The target was a site-specific integrase from Bacillus, possibly just one domain of it.

Target sequence: MKKSDIELEVFKIFLFEEGKRPNTVEDYSRHIRNFHQWLITEGGSIQEITRYDSQQYINFLSIQGNQATTITPKYSAILAYTKFIGKEELLTHIKRPEVRHIRNISPKSLSKKQRN

Starting nanobody, numbered sequentially along its chain: QVQLQESGGGLVQAGGSLRLSCAVSGSFSSIDSMDWYRQAPGKQRELVASLFSDGDTYYADSVKGRFTITRDNAKNTVYLQMNSLKPEDTAVYYCHAEGRRGSSQGGGVSYWGQGTQVTVSS

In silico complex, binder last:
């Protein structure tokens, strides 16, 4: 079992204590696992995550074609994670990709674009 | 190797001004942001201001409108102009930089200065 897997189980407990519902806890944990895996692939360190790493991940998600409605839950998971590790500055002033597409998104479109 | 050296701290009366300097030496091509943090006694270190490589800036609400971060590329120096200083601004101020690990690979790295004391008397 990797050290990062143990940390993610503790993170789930943190999320439950914060009042998150079970589905949200599982989604956030999965989103953080994906962020950590991407970071390792890029040559970064999950023990020394920087604001630069956070920004590059958001940029990566946008380049992959993810819509803002897909990126928002992942950003929320990272925000919760930064509170868990006590490094909230990792998301200070993070520039998200252009959001013009969101201005005209109907409720039906938002539901259709959400992914797990 | 990147080294950061702060200067310009000192004692000033409330309402006064100071300008902090952060001299940057070493490789600069890997730096994506320059930041100022501060830490008051018994408090957590907090981000005060950032200057990003694209020229955008960030300021904490507590200093917005009073502090200005700037860069002189010719001198490889970042400044924090602090106006209308309050006793609550008393802290050790740290220069901070983030860049990429290595020359061609992703992943971020942080660099910290040693700090400079700012004391604002009432």
């Amino acid at each position: 079992m990797k050290k990062s897997d143990i940390e993610l189980e503790v993170f789930k407990i943190f999320l439950f204590e914060e009042g998150k519902r079970p589905n949200t806890v599982e989604d956030y944990s999965r989103h953080i696992r994906n962020f950590h895996q991407w970071l390792i692939t890029e040559g970064g360190s999950i023990q020394e995550i920087t604001r630069y790493d956070s920004q590059q991940y958001i940029n990566f998600l946008s380049i992959q074609g993810n819509q803002a409605t897909t990126i928002t839950p992942k950003y929320s998971a990272i925000l919760a994670y930064t509170k868990f590790i006590g490094k909230e500055e990792l998301l200070t002033h993070i520039k998200r990709p252009e959001v013009r597409h969101i201005r005209n998104i109907s409720p039906k479109s938002l539901s259709k674009k959400q992914r797990n | 190797q990147v080294q950061l050296q702060e200067s310009g701290g000192g004692l000033v009366q409330a309402g006064g001004s100071l300008r902090l300097s952060c001299a940057v030496s070493g490789s600069f091509s890997s730096i994506d942001s320059m930041d100022w943090y501060r830490q008051a006694p018994g408090k957590q270190r907090e981000l005060v201001a950032s200057l990003f490589s694209d020229g955008d800036t960030y300021y904490a609400d507590s200093v917005k409108g009073r502090f200005t971060i700037t860069r002189d590329n010719a001198k490889n120096t970042v400044y924090l102009q602090m106006n209308s200083l309050k006793p609550e601004d008393t802290a050790v101020y740290y220069c901070h930089a983030e860049g990429r690990r290595g020359s061609s690979q992703g992943g971020g790295v942080s660099y910290w200065g040693q700090g400079t004391q700012v004391t604002v008397s009432s």

All structures and outcomes here were computed, and none was measured in a laboratory.

## Mutant 1: Gly106His

The predicted outcome of Gly106His was no real change in binding. In the binder's CDR3, Gly106 had formed a backbone-to-backbone hydrogen bond with the target's Glu42. Histidine lost that bond but rested against the same glutamate, which may have compensated. The starting design was retained.

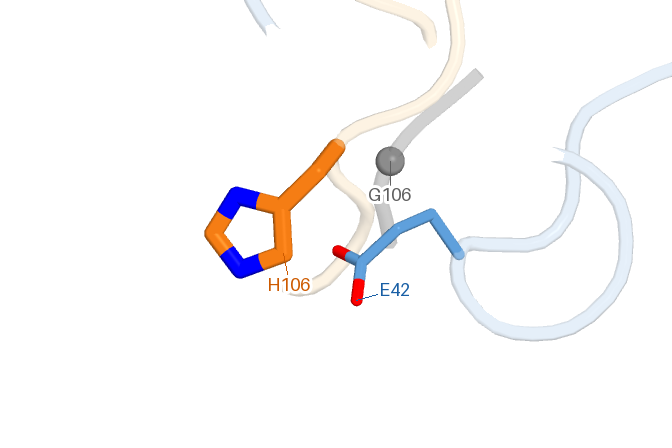
Gly106His beside the target's Glu42, with the old side chain in gray, the new one in orange and target residues in blue. Here and below, any dashes link polar atoms that lie close in one sampled model; some don't hold up in repeat predictions, and the text doesn't count them.

## Mutant 2: Asp56His+Val109Leu

The binder received Asp56His+Val109Leu, and predicted binding declined sharply. Asp56, in CDR2, had formed a salt bridge with the target's Lys95, while Val109, in CDR3, had only grazed the target's Thr50. The mutant could not be placed reliably and was dropped. Removing the negative charge was a plausible cause, though the leucine could also have contributed.

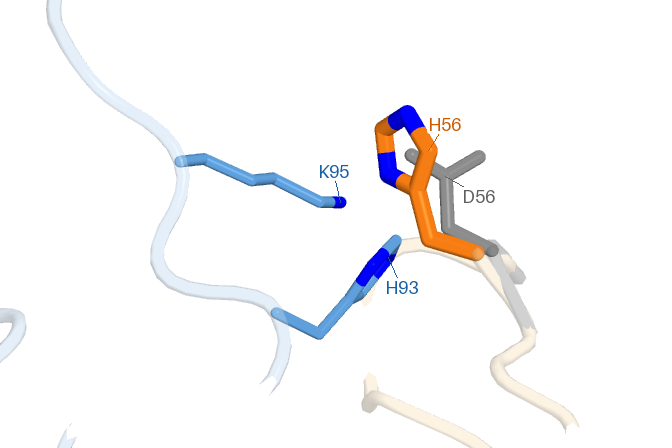
Asp56His near the target's His93 and Lys95, with the mutant laid onto the earlier pose.

## Mutant 3: Tyr58Ser+Gly108Thr

In the Tyr58Ser+Gly108Thr mutant, modelled binding was far weaker than in the best design so far. Tyr58 of CDR2 had lain against the target's Thr92 and His93, and the backbone of Gly108 in CDR3 had hydrogen-bonded to the target's Asp53. No dependable pose emerged, and the pair was discarded. Serine lacks tyrosine's broad ring and threonine restricts the backbone, so either might have been responsible.

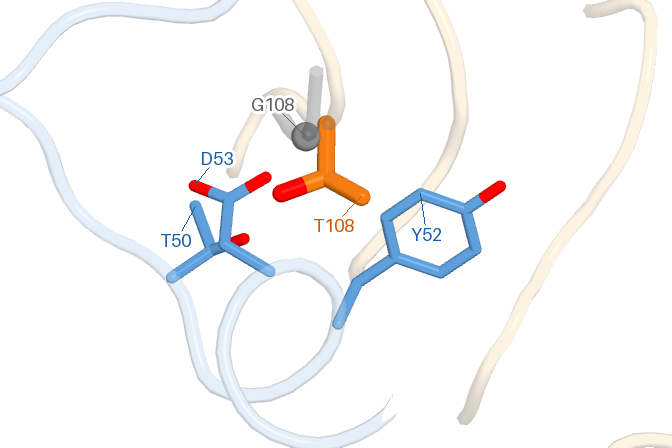
Gly108Thr near the target's Thr50, Tyr52 and Asp53, with the mutant overlaid on the earlier pose.

## Mutant 4: Gly108Asn

For engagement of the target, Gly108Asn brought a large predicted loss. This mutation alone left the binder without a credible placement, and it was rejected. Glycine's small size or conformational freedom was probably what allowed the backbone to reach the target's Asp53, which would also fit the threonine result.

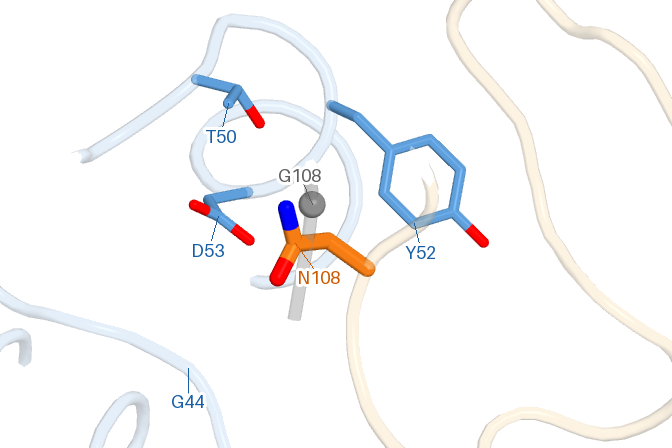
Gly108Asn among the target's Gly44, Thr50, Tyr52 and Asp53.

## Mutant 5: Ser104Arg+Gly107Ser

The outcome of Ser104Arg+Gly107Ser was a predicted gain in binding. Ser104 of CDR3 had made no lasting contact, whereas arginine hydrogen-bonded to the backbone of the target's Thr41 and leaned against its Glu42. Ser107, like the glycine before it, only brushed the target around Glu42, Gly43 and Asp53. A long, positive side chain plausibly suited this acidic patch, but neither mutation was tested alone. Both were carried forward.

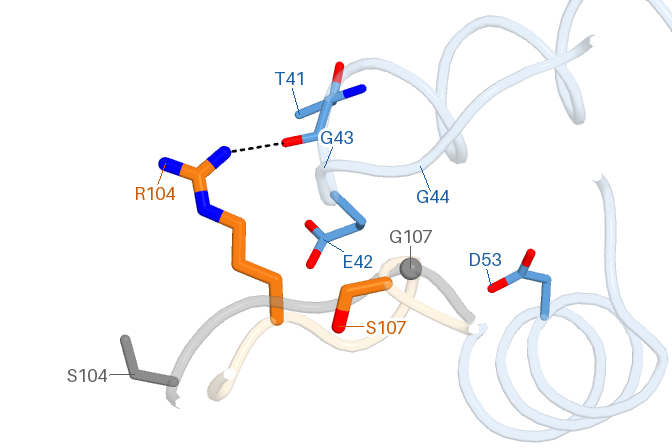
Ser104Arg and Gly107Ser near the target's Thr41, Glu42, Gly43, Gly44 and Asp53.

## Mutant 6: Gln105Gly

Gln105Gly was introduced into CDR3, and predicted binding stayed about the same. Glutamine had rested on the target's Gln56, which glycine hardly reached. Meanwhile, the binder's Ser107 gained a hydrogen bond to the backbone of the target's Glu42. The target's Arg51 lost its hydrogen bond with the binder's Ser33 but gained a salt bridge with the binder's Asp32. These exchanges apparently balanced, and the mutation was not kept.

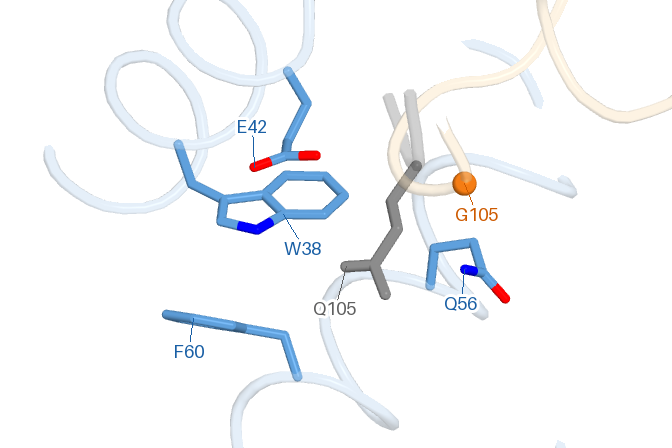
Gln105Gly near the target's Trp38, Glu42, Gln56 and Phe60.

## Mutant 7: Met34Val

In the Met34Val mutant, computed binding was stronger than in the best design so far. Neither residue at this CDR1 position made steady contact with the target. Elsewhere in the binder, Ser107 settled against the target's Glu42 and hydrogen-bonded to its backbone, while Arg104 lost its contacts. Valine may have acted indirectly by adjusting the loops, but the contacts did not clearly explain the gain. It was carried forward.

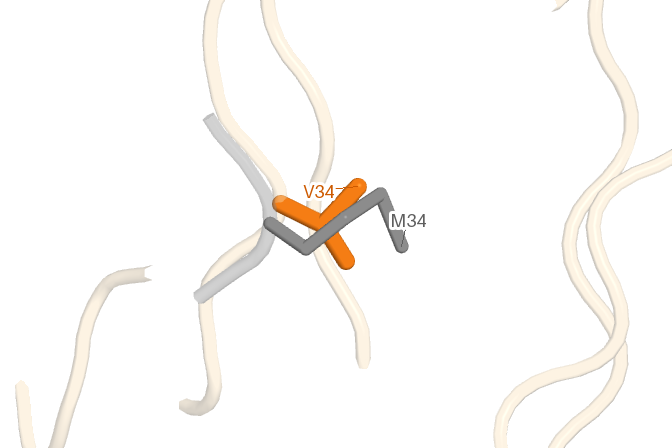
Met34Val, with no target residue close enough to be drawn.

## Mutant 8: Asp32His+Asp56Asn

The predicted outcome of Asp32His+Asp56Asn for engagement was a large loss. In CDR1, histidine lay against the target's Tyr52 just as aspartate had. Asp56, which by then hydrogen-bonded to the target's His93, gave way to an asparagine that merely rested against it. The binder's Leu47 and Tyr58 also lost contact with the target's Thr92 and His93, respectively. Losing acidic groups may have loosened the hold on this basic region, although the two effects could not be separated. Neither mutation was kept.

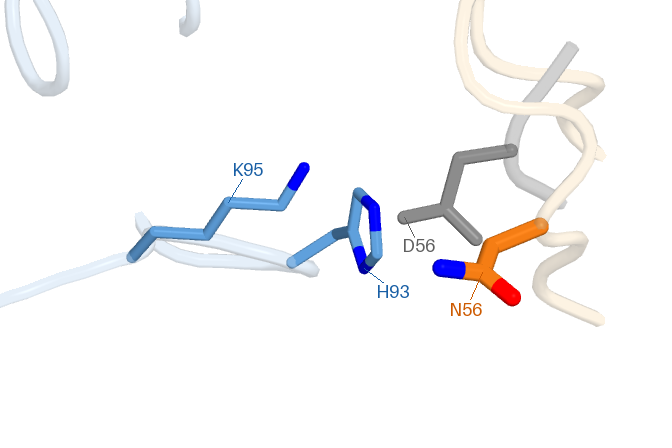
Asp56Asn beside the target's His93 and Lys95.

## Mutant 9: Val109Ile

Val109Ile resulted in a predicted loss of binding. Valine's light touch on the target's Thr50 disappeared, as did a hydrogen bond between the binder's Ser50 and the target's Arg51. Even one extra carbon may have disturbed how CDR3 sat, a reading compatible with the earlier leucine mutant. Valine stayed.

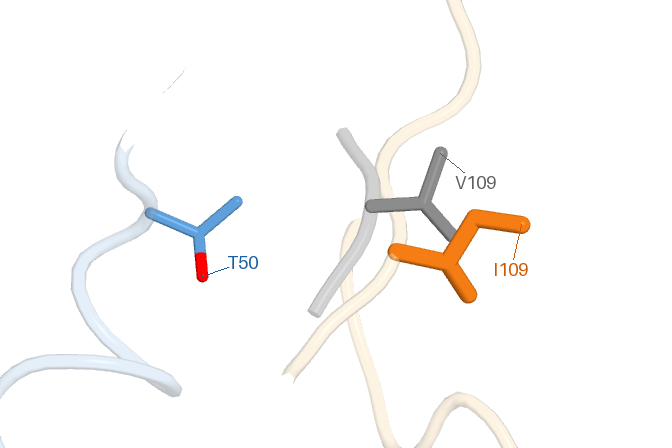
Val109Ile near the target's Thr50.

## Mutant 10: Gln105Lys+Ser107His

The binder was given Gln105Lys+Ser107His, and modelled binding fell steeply. Position 105 only skimmed the target before and after. Ser107 had hydrogen-bonded to the backbone of the target's Glu42 and Gly44, whereas histidine bonded to that of Gly43. The binder's Leu47 and Ser50 also lost their hold on the target's Thr92 and Arg51, respectively. A small hydroxyl may have fitted this loop better than a ring, though the lysine could not be excluded as a cause. The pair was dropped.

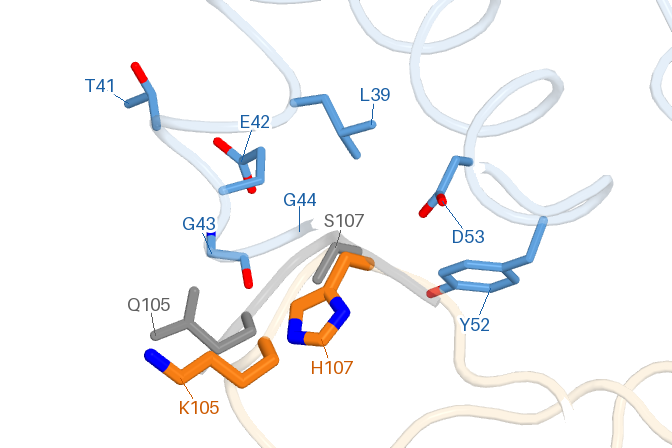
Gln105Lys and Ser107His near the target's Glu42, Gly43, Gly44, Tyr52 and Asp53.

## Mutant 11: Phe52Gln+Asp56Ser

In the Phe52Gln+Asp56Ser mutant, predicted binding was much weaker than in the best design so far. Phe52 of CDR2 had lain against the target's Arg51 and His93, both good partners for an aromatic ring, and Asp56 had hydrogen-bonded to that histidine. With ring and carboxylate both gone, no reliable pose was found. Either loss could have mattered, and the mutant was set aside.

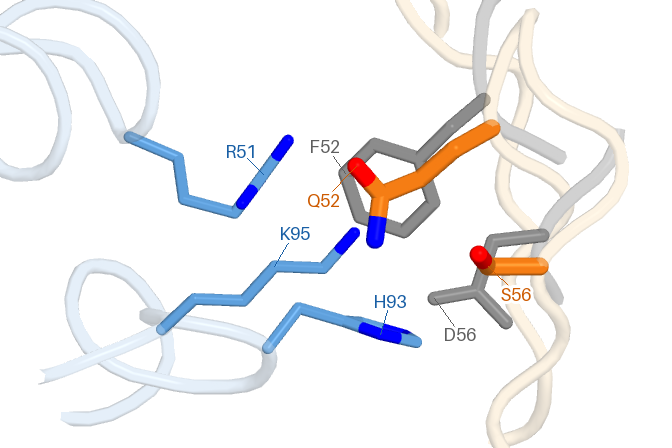
Phe52Gln and Asp56Ser near the target's Arg51, His93 and Lys95.

## Mutant 12: Asp54Val+Ser110Val

For engagement of the target, Asp54Val+Ser110Val produced a large computed loss. Asp54 of CDR2 had formed a salt bridge with the target's Lys95, while Ser110 of CDR3 had scarcely met the target's Thr50. The mutant's placement was uncertain, and it was discarded. Valine cannot pair with lysine's charge, making position 54 the likelier cause, though an unproven one.

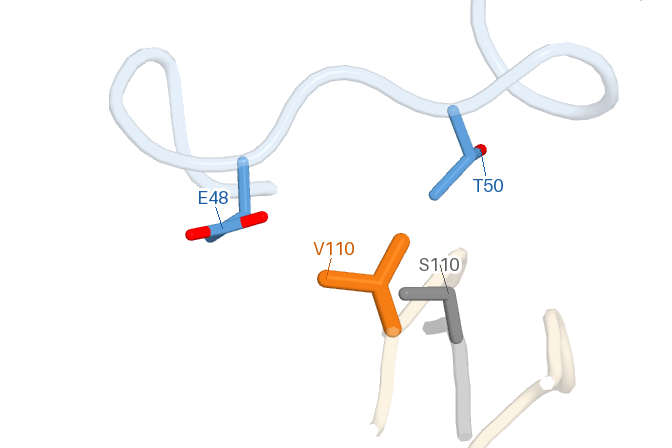
Ser110Val near the target's Glu48 and Thr50.

## Mutant 13: Ser103Arg

The outcome of Ser103Arg was a gain in predicted binding. Neither serine nor arginine at this CDR3 position held a steady contact, but the binder's Gly106 and Ser107 both gained backbone-to-backbone hydrogen bonds with the target's Glu42. Arginine may have favored a better-aligned loop, or added distant attraction to the acidic patch. It was carried forward.

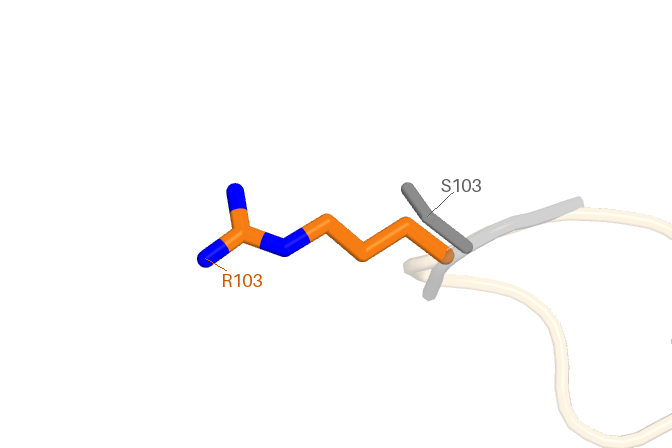
Ser103Arg, with no target residue near enough to be shown.

## Mutant 14: Gly106Ala+Val109Leu

Gly106Ala+Val109Leu was introduced, and predicted binding dropped markedly. The pose shifted, and alanine lost glycine's hydrogen bonds to the target's Glu42, only grazing nearby residues. Leucine, like valine, just reached the target's Thr50. The binder's Arg101 and Ser107 lost hydrogen bonds to the target's backbone, and its Leu47 left the target's Glu89. Since histidine had been tolerated at 106 in the starting design and isoleucine had hurt at 109, alanine could not simply be blamed. Neither mutation was retained.

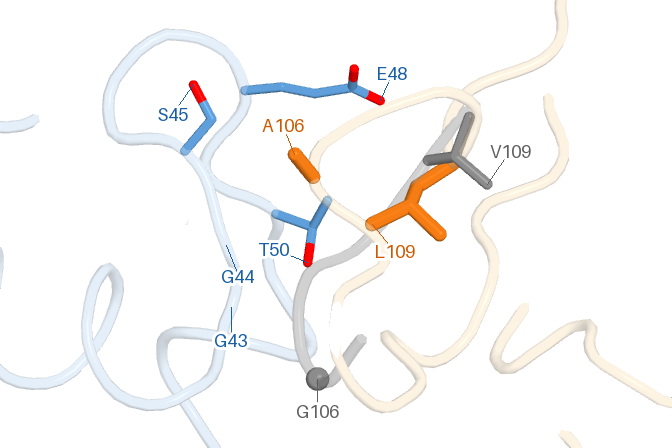
Gly106Ala and Val109Leu near the target's Gly43, Gly44, Ser45, Glu48 and Thr50, with the old binder laid onto the new pose.

## Mutant 15: Phe52Ile+Glu98Arg

In the Phe52Ile+Glu98Arg mutant, modelled binding was far weaker than in the best design so far. Glu98 of CDR3 had nestled against the target's Thr50 and Arg51 and hydrogen-bonded to the backbone of Arg51 and Tyr52. No trustworthy pose remained, and the mutant was rejected. Arginine could not accept those bonds and might have repelled the target's Arg51, while isoleucine removed the aromatic ring beside it.

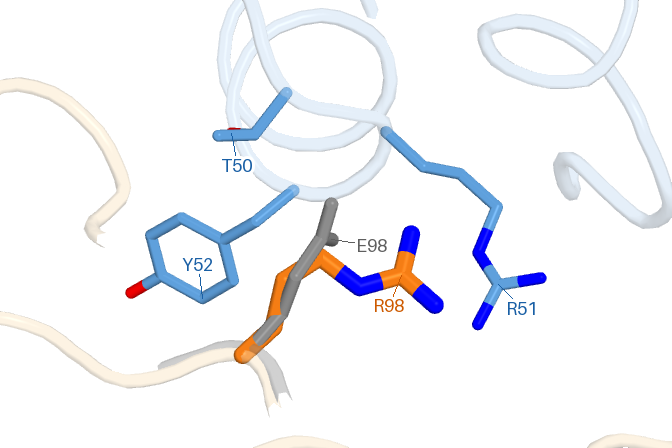
Glu98Arg near the target's Thr50, Arg51 and Tyr52, with the mutant laid onto the earlier pose.

## Mutant 16: Tyr58Arg+Gly106Asp

The predicted outcome of Tyr58Arg+Gly106Asp for engagement was a large loss. Arginine gave up tyrosine's close fit against the target's Thr92 and His93, and the binder's Tyr37, Leu47 and Thr57 also lost contacts. Asp106 kept a backbone hydrogen bond to the target's Glu42 but brought a like charge close to it. Lost packing and repulsion probably outweighed the new contacts made by the binder's Arg101 and Gln105. The pair was not kept.

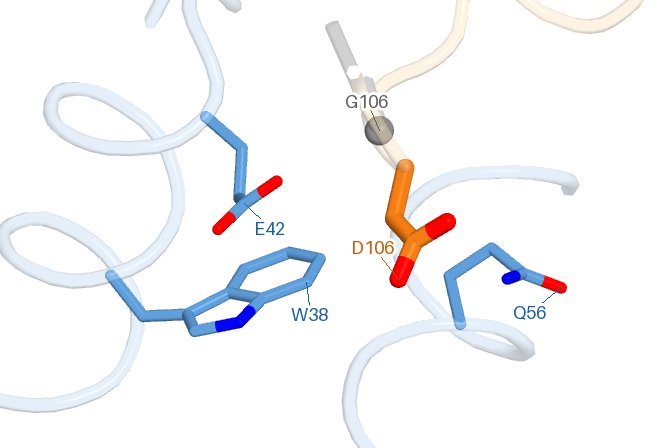
Gly106Asp near the target's Trp38, Glu42 and Gln56.

## Mutant 17: Asp35Arg+Gly108Tyr

Asp35Arg+Gly108Tyr led to a large predicted loss of binding. Asp35 of CDR1 had formed a salt bridge with the target's Arg51. The mutant adopted a different pose, in which arginine paired with the target's Glu89 but sat near its positive Lys87. Tyrosine lay against the target's Glu48 and Thr50, without glycine's bond to Asp53. Either charge reversal or added bulk could have displaced the binder, and both mutations were dropped.

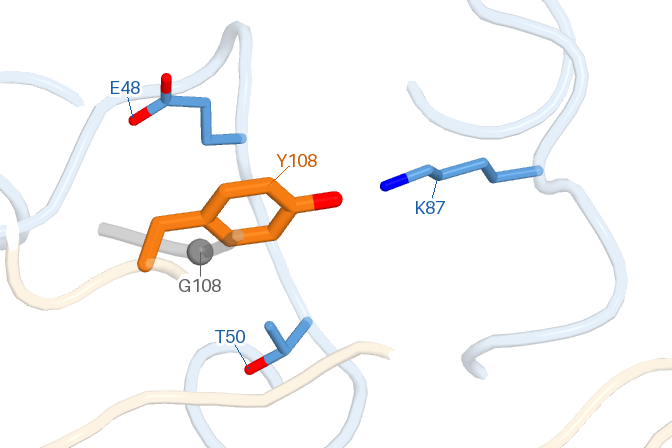
Gly108Tyr near the target's Glu48, Thr50 and Lys87, with the old binder laid onto the new pose.

## The final design

The best design overall was mutant 13, carrying Met34Val+Ser103Arg+Ser104Arg+Gly107Ser. Its interface was modelled with confidence, and its predicted binding was far better than at the start.

Final sequence: QVQLQESGGGLVQAGGSLRLSCAVSGSFSSIDSVDWYRQAPGKQRELVASLFSDGDTYYADSVKGRFTITRDNAKNTVYLQMNSLKPEDTAVYYCHAEGRRGRRQGSGVSYWGQGTQVTVSS

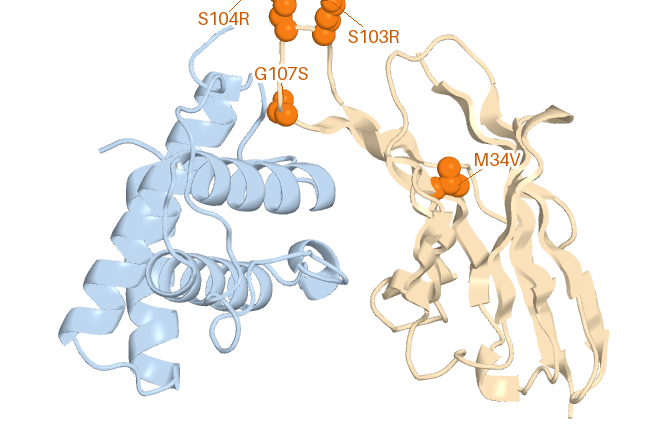
The final complex, with the target in pale blue, the binder in pale orange and the side chains that differ from the start as orange spheres.

The predictions favored a binder that surrounded the target's Arg51 with acidic Asp35 and Glu98, the hydroxyls of Ser33 and Ser50, and aromatic Phe52. Along the target's stretch from Glu89 to Lys95, they favored packing by Tyr37, Leu47 and Tyr58, with acidic Asp54 and Asp56 facing the target's Lys95 and His93. Much of this evidence came from paired mutations, leaving individual contributions uncertain.

Against the target's Glu42 loop and Asp53, the predictions favored small residues that hydrogen-bonded largely through the backbone: the binder's Gly106, Ser107 and especially Gly108. Position 105 tolerated glycine, and gains accompanied arginines at 103 and 104 and valine at 34, none of which held a steady contact in the end. The changes to avoid, by these predictions, were replacing Gly108, enlarging Val109, removing the interface's acids or aromatic rings, and placing like charges face to face.